# A minibinder on the surface of dihydrofolate reductase

The surface of dihydrofolate reductase covered by this binder combined short helical stretches with neighboring loops, and offered a mix of nonpolar side chains, charges and exposed backbone. The binder was a helical protein of 64 residues.

Target sequence: MHSRGSIGMIEYSIIVAAADNLAIGKENSMPWHVPEDLKLFKRRTIGNIIIMGRKTFDSIGRALPDRRTIVITSTPEKFNAVHSADNLLAVDSLAAALEVAAKTAGKQIYVAGGASIYAQAIEGASKLYLSRIPGDFEGDTYFPDFRDGSWNLESSEQHSGFILEVYLKKQ

Starting binder sequence: MKDLEDMSLDELGREFSQYAQAPSMKKYSRKLRLYHLAGNFPPEEEEALRQEVIAAIRKVKAAQ

Folding the sequences together gives this model.
């Protein structure tokens, strides 16, 4: 007997830094530099699994050490032929990325963007780590409007340069 | 006032934040992001980045 289907058993979280208006980028860059948020991202992801889109991977520039990165791209074979790092793998869908990630027991799974990947991931995510950057920023890429009653704010914590908000998906 | 040459890369990152929106600073934002995300940044790359950020901040300050 299967409740919520087989894929509904894969737990994963979203990590995002977004302005008050949910902007996450403009012209392929971030409009802010918040070192403490980047250090927090590292602390959460070390020893775990990151799923991201190709553009987000390209903006970082290489596989981050000490954590596994799964890149979603329409051309995974081309990506994998060029990138041979042991902790880096490309697949062609979020579902494929989640299946690969779930094979490693005891690891947390974090979806780290970009906008199209967030849009696909938000319905199935159990937790949202939002680093909210105060202010409205003019952007061309946005995080999905998640303030539709689907999420409960679990905690809010002031940090240097951002407010960390943790949301849990409503049951 | 602490001289830029005496700042660690972490301190320079905080100093850099006030200039990060300028278009000429985008490539340094990317490099600093990698530095903070990676955790095991090679020492020679760290020093090179530190010098680049110092020069970039000085150039922006001189233009003000």
């Amino acid at each position: 007997m299967h409740s919520r289907g087989s894929i509904g058993m894969i737990e994963y979280s979203i990590i995002v830094a977004a302005a008050d208006n949910l902007a996450i980028g403009k012209e392929n860059s971030m409009p802010w530099h918040v070192p403490e948020d980047l250090k927090l991202f590292k602390r959460r992801t070390i020893g775990n699994i990151i799923i991201m889109g190709r553009k987000t991977f390209d903006s970082i520039g290489r596989a981050l050490p000490d954590r596994r990165t799964i890149v979603i791209t329409s051309t995974p074979e081309k990506f994998n032929a060029v990138h041979s790092a042991d902790n880096l793998l490309a697949v062609d869908s979020l579902a494929a990325a989640l299946e690969v990630a779930a094979k490693t027991a005891g690891k947390q799974i974090y979806v780290a963007g970009g906008a199209s990947i967030y849009a696909q991931a938000i319905e199935g995510a159990s937790k949202l780590y939002l680093s909210r950057i105060p202010g409205d920023f003019e952007g061309d890429t946005y995080f999905p409007d998640f303030r539709d009653g689907s999420w409960n704010l679990e905690s809010s914590e002031q940090h240097s340069g951002f407010i960390l908000e943790v949301y849990l998906k409503k049951q | 006032m602490k001289d830029l040459e005496d700042m660690s890369l972490d301190e320079l990152g905080r100093e850099f934040s006030q200039y990060a929106q300028a278009p000429s600073m985008k490539k340094y934002s990317r490099k600093l992001r990698l530095y903070h995300l990676a955790g095991n940044f090679p020492p020679e790359e760290e020093e090179a980045l530190r010098q680049e950020v110092i020069a970039a901040i000085r150039k922006v300050k001189a233009a003000q």

At the outset, the binder's first helix lay against target H33 and K39. Its second helix ran from target E27 and S29, past S59, to a nonpolar patch formed by L38, F41 and L64. Each round made one or more substitutions in the baseline, meaning the best design so far, and was compared with it. All structures and all gains, losses and ties described here were computed, not measured.

## Round 1: S17L

The S17L variant was a drop, predicted to bind the target worse. Serine 17, in the binder's first helix, had donated a hydrogen bond to the backbone of target H33. Leucine is bulkier and cannot make that bond, but the variant could not be placed reliably on the target, so the cause remained uncertain. Serine stayed.

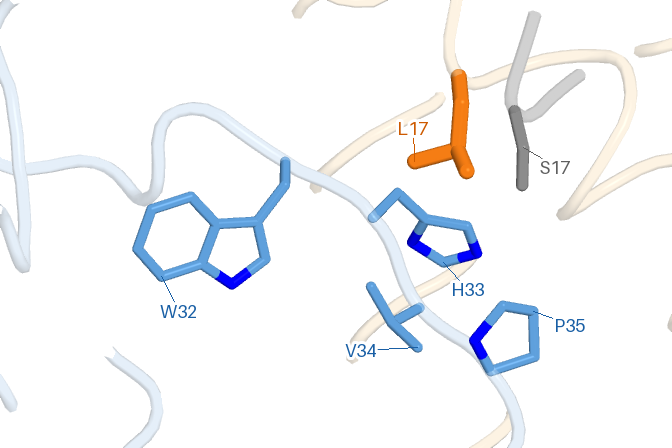
S17L near target W32, H33, V34 and P35, with the old side chain in gray, the new one in orange and target residues in blue. Dashes in these pictures mark polar contacts in a single prediction; some don't hold up in repeat predictions, and the text doesn't count them.

## Round 2: R33P

What R33P did was reduce predicted binding, and it was discarded. The binder's arginine, in the second helix, had rested against target L38 and hydrogen-bonded to the backbone of target S59. No dependable model of the new complex emerged. Proline lacks both arginine's reach and the backbone NH that sustains a helix, and either loss could have mattered.

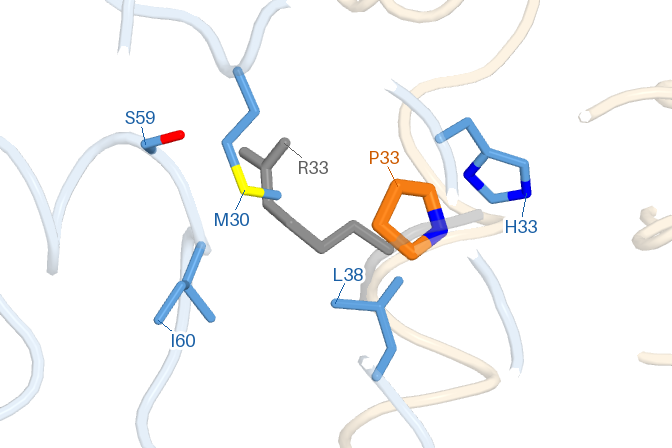
R33P with target M30, H33, L38, S59 and I60.

## Round 3: H36Y

Under H36Y, the modelled interface became far stronger, and this design became the baseline. Histidine 36, in the binder's second helix, had touched target P35 and L38. Tyrosine kept those contacts and extended to target K39. In the first helix, the backbone of binder G13 gained a hydrogen bond to target H33, and binder A20 settled against the same residue. Tyrosine's particular shape probably suited this ledge and helped seat both helices.

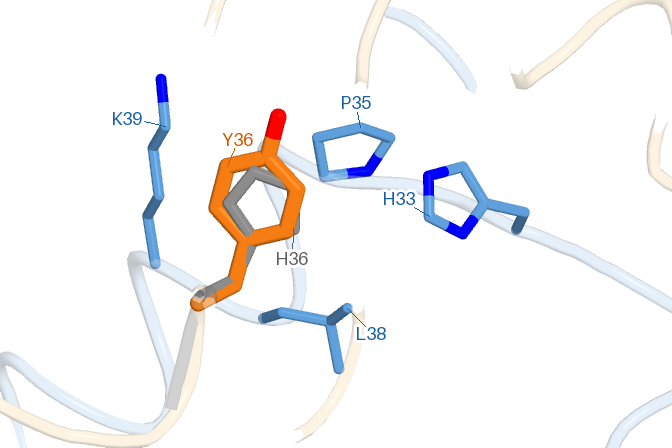
H36Y with target H33, P35, L38 and K39.

## Round 4: R14Y

R14Y rendered the binder more potent in the predictions and was carried forward. In the baseline, this first-helix arginine touched target P35 and formed a salt bridge with E36, but it also put a positive charge near target K39. Tyrosine stayed against P35 and hydrogen-bonded to both E36 and K39. A neutral hydroxyl can donate and accept hydrogen bonds, which plausibly suited these opposite charges better than a group attracted by one and repelled by the other.

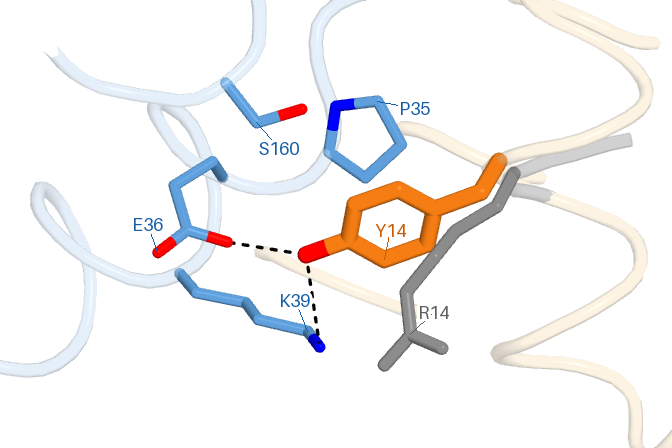
R14Y with target P35, E36, K39 and S160.

## Round 5: S29K, L37I and A38S

The binder bearing S29K, L37I and A38S was predicted to stick better than the baseline, and all three second-helix substitutions were kept. Binder serine 29 had only grazed target H33, whereas lysine lay against it and hydrogen-bonded to the backbone of target M30. Isoleucine 37 preserved leucine's contacts with target L38, F41, I60 and L64, along with its backbone hydrogen bond to R67. Binder position 38 exchanged alanine's contact with target P65 for a backbone hydrogen bond to R67.

Elsewhere, binder Y14 came to rest against target E36, and binder K26 bonded to the backbone of target E27. Because the substitutions arrived together, none could be given the credit alone.

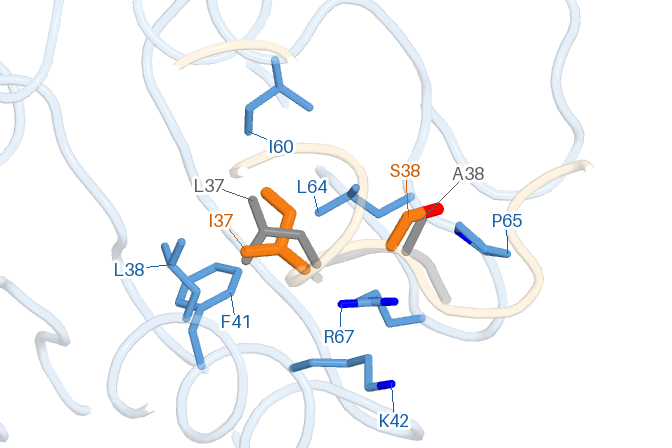
L37I and A38S with target L38, F41, I60, L64, P65 and R67.

## Round 6: S17V

The S17V variant brought no predicted gain or loss, so serine remained. By this stage, binder S17 only brushed target H33 and P35. Valine made firmer contact with P35, a reasonable nonpolar pairing that apparently added too little to matter.

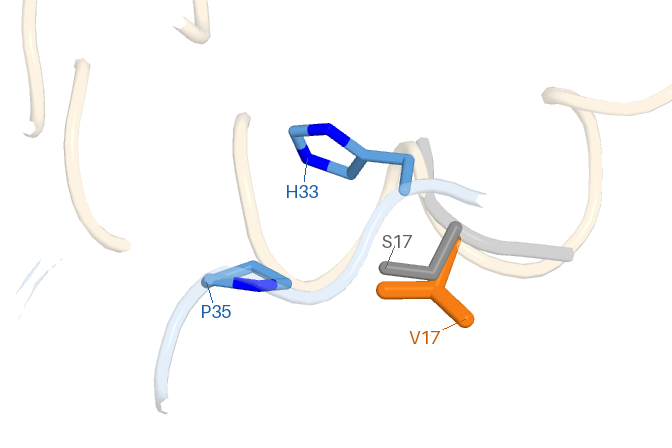
S17V with target H33 and P35.

## Round 7: S38D

S38D left computed binding about as it was and was not adopted. Aspartate kept the binder's backbone hydrogen bond to target R67, while adding a salt bridge with R62 and contact with P65. The extra contacts did not explain the tie, although the cost of pulling charged groups away from water can offset a salt bridge.

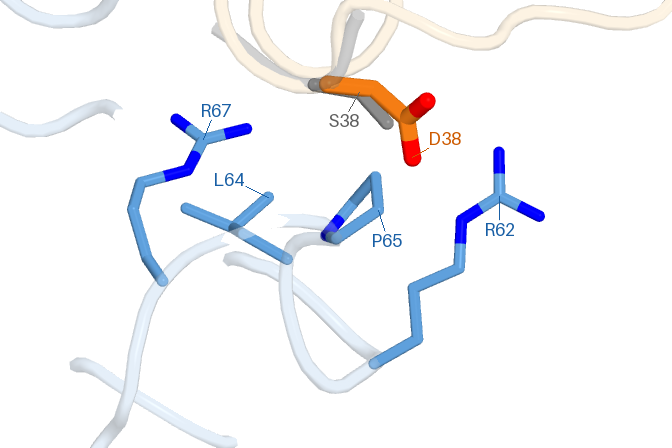
S38D with target R62, L64, P65 and R67.

## Round 8: Q21R, Y36D and I37L

Under Q21R, Y36D and I37L together, the predicted interface became weaker, and the baseline stood. In a binder loop, glutamine 21 had skimmed target P31 and F137, and arginine leaned more fully on F137. Leucine 37 made the same contacts as isoleucine. Aspartate 36 formed a salt bridge with target K39 but lacked tyrosine's contact with target H33.

The first helix also lost the bond from binder G13 to target H33, and binder Y14 lost its contact with E36 and its bond to K39. Removing the ring at position 36 may have loosened this region, though that effect was not isolated.

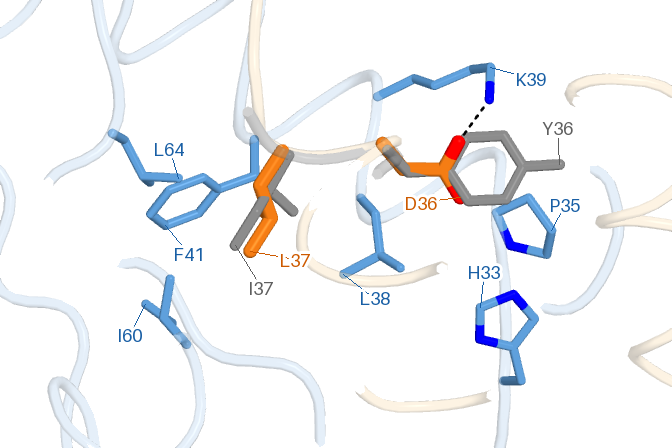
I37L and Y36D with target H33, P35, L38, K39, F41, I60 and L64.

## Round 9: G39S

G39S made the binder neither more nor less potent in the model, so glycine was retained. Sitting in the loop after the second helix, it had had only glancing contact with target K42 and R67. Serine touched target D66 and hydrogen-bonded to it and to the backbone of P65, but neighboring binder S38 lost its bond to target R67. The changes may have roughly cancelled.

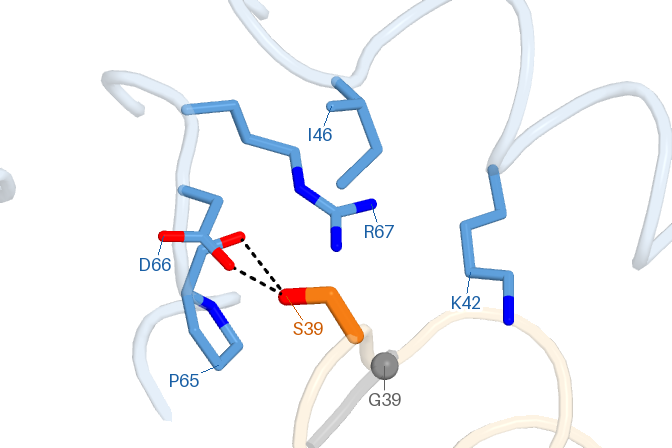
G39S with target K42, P65, D66 and R67.

## Round 10: Y14R, F16Y and E45Y

The binder bearing Y14R, F16Y and E45Y was expected to stick far worse than the baseline and was set aside. Arginine 14 restored the salt bridge with target E36, but replaced the hydrogen bond to K39 with a close approach of like charges. Tyrosine 16 touched target H33 as phenylalanine had. In the third helix, tyrosine 45 gave up glutamate's salt bridge with target R62 and found no lasting partner.

Binder K26 also let go of target E27 and S29, and binder K29 lost contact with H33. Round 4 suggested that the arginine contributed to the decline, but its share was unknown.

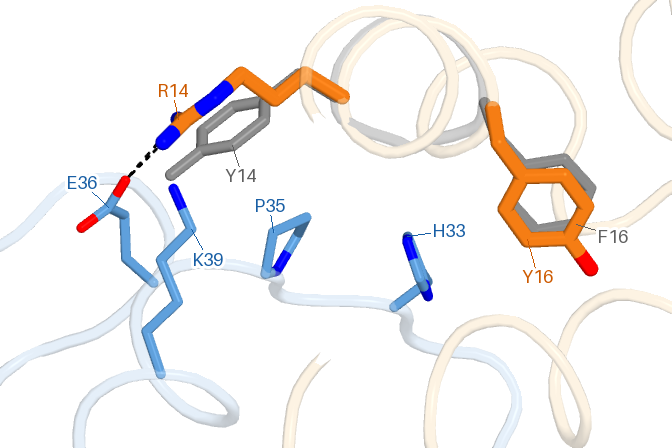
Y14R and F16Y with target H33, P35, E36 and K39.

## Round 11: K26Q

The K26Q variant was predicted to bind about equally well and was not kept. The second-helix lysine had bonded to the backbone of target E27 and touched S29, while glutamine merely brushed target S29 and M30. These contacts at the rim of the site appeared dispensable.

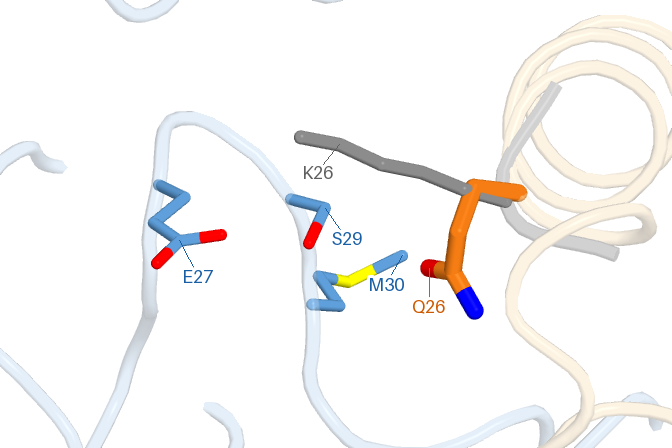
K26Q with target E27, S29 and M30.

## Round 12: Y36R

What Y36R did was sharply reduce predicted binding, so tyrosine stayed. Its ring had lain against target H33, P35, L38 and K39, whereas the arginine variant had no trustworthy placement. A flexible, positive side chain was probably a poor match for a largely nonpolar ledge beside a lysine.

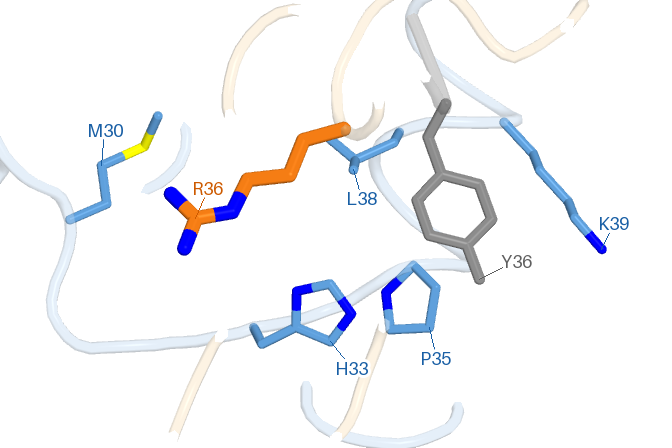
Y36R with target M30, H33, P35, L38 and K39.

## Round 13: F16L, S17L and E45T

Under F16L, S17L and E45T, the modelled interface became much weaker, and the set was rejected. Leucine 16 lost phenylalanine's hold on target H33, and threonine 45 lost glutamate's salt bridge with target R62. Leucine 17 pressed against target W32 and H33, going beyond serine's light touch.

The first helix seemed to shift. Binder D10 gained contacts with target H33 and P35, binder Y14 moved from P35 and E36 toward H33, and binder G13 lost its bond to H33. Crowding by leucine 17 would be consistent with round 1, but the other substitutions could also have been responsible.

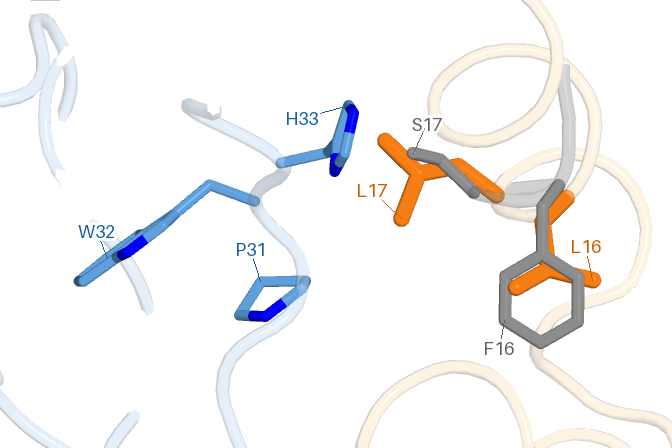
S17L and F16L with target P31, W32 and H33, with the old binder laid onto the new pose.

## Round 14: Y36M

Y36M rendered the binder less potent in the predictions and was dropped. Methionine still touched target P35, L38 and K39, but not H33. Binder S38 gained contact with target P65, while binder Y14 lost its bond to K39 and binder K26 left target S29. A flexible nonpolar chain seemed to be an incomplete substitute for the ring.

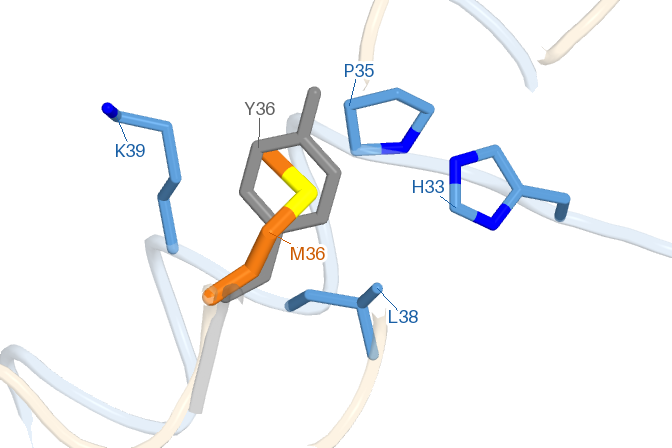
Y36M with target H33, P35, L38 and K39.

## Round 15: Y36W

The binder bearing Y36W was predicted to stick far worse than the baseline, which again stood. Tryptophan touched target H33, P35, L38 and K39 just as tyrosine had, and binder S38 added contact with target P65. The contacts did not account for the loss, though the larger double ring may have fitted less comfortably.

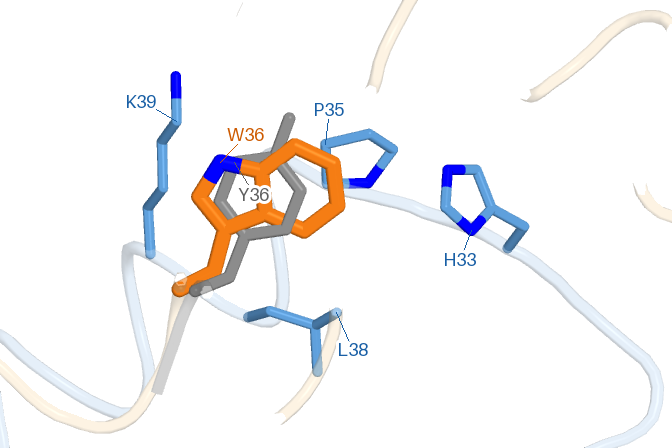
Y36W with target H33, P35, L38 and K39.

## Round 16: K29Y

The K29Y variant was another drop in predicted binding, so lysine remained. Tyrosine lay against target M30 and H33 but lacked lysine's hydrogen bond to the M30 backbone. Binder K26 also lost its contacts with target E27 and S29. Since losing those had been tolerated in round 11, the missing bond or the ring's bulk was the likelier cause.

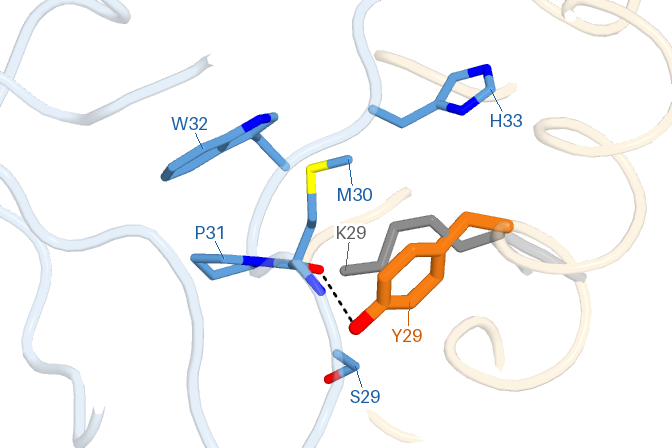
K29Y with target S29, M30, P31, W32 and H33.

## Round 17: Y14F, F16Y and Y36H

Together, Y14F, F16Y and Y36H greatly reduced computed binding and were not adopted. Phenylalanine 14, which lacks tyrosine's hydroxyl, no longer held target P35, E36 or K39. Tyrosine 16 stayed against target H33, while histidine 36 touched only P35 and L38, losing H33 and K39. Binder G13 and K26 also lost their target contacts. Undoing the round 3 substitution probably contributed, but the individual effects could not be separated.

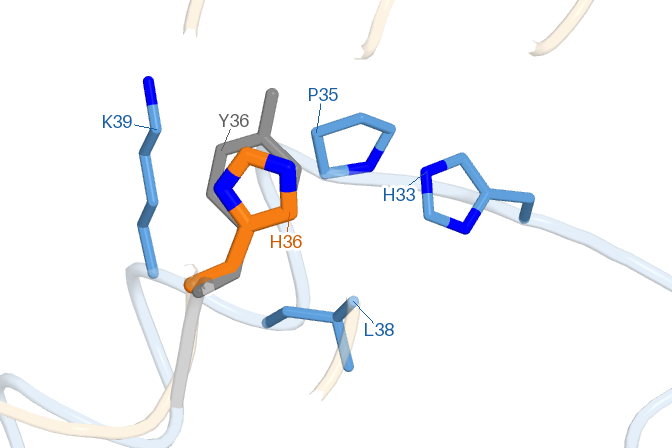
Y36H with target H33, P35, L38 and K39.

## The final design

The best design was the one from round 5, carrying R14Y, S29K, H36Y, L37I and A38S. It was predicted to bind far better than the starting binder, with a confidently modelled interface.

Final binder sequence: MKDLEDMSLDELGYEFSQYAQAPSMKKYKRKLRLYYISGNFPPEEEEALRQEVIAAIRKVKAAQ

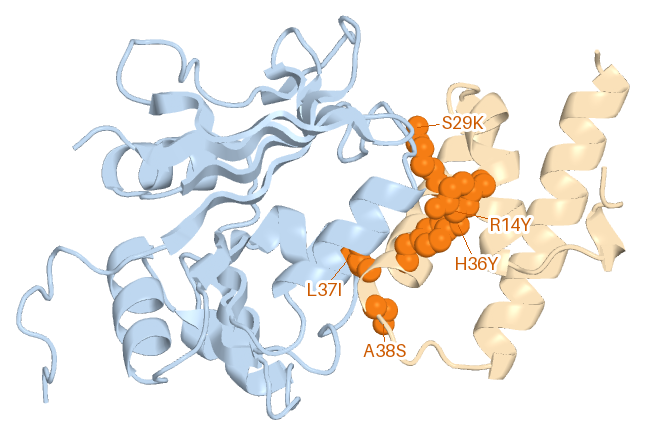
The whole final complex, with the target in pale blue, the binder in pale orange and the side chains that differ from the start as orange spheres.

## What this target wants from a binder

The predictions favored tyrosine at binder position 36, lying across target H33, P35, L38 and K39. Histidine, methionine, arginine and tryptophan all did worse in direct comparisons. They also favored tyrosine over arginine at binder position 14, where a neutral, hydrogen-bonding ring suited target P35, E36 and K39.

Around these tyrosines, binder G13, F16, A20, K29 and L32 surrounded target H33, with lysine preferred to tyrosine at position 29. A branched nonpolar side chain at binder position 37 covered target L38, F41, I60 and L64. Binder R30 and R33 bonded to the target around S59, and binder D10 and E45 paired with target K39 and R62, although the value of these polar contacts was not established individually.

The substitutions tried singly at binder positions 26, 38 and 39, and valine at 17, made little predicted difference. The predictions argued against leucine at binder position 17, proline at 33, and positive side chains at 14 or 36, next to target K39.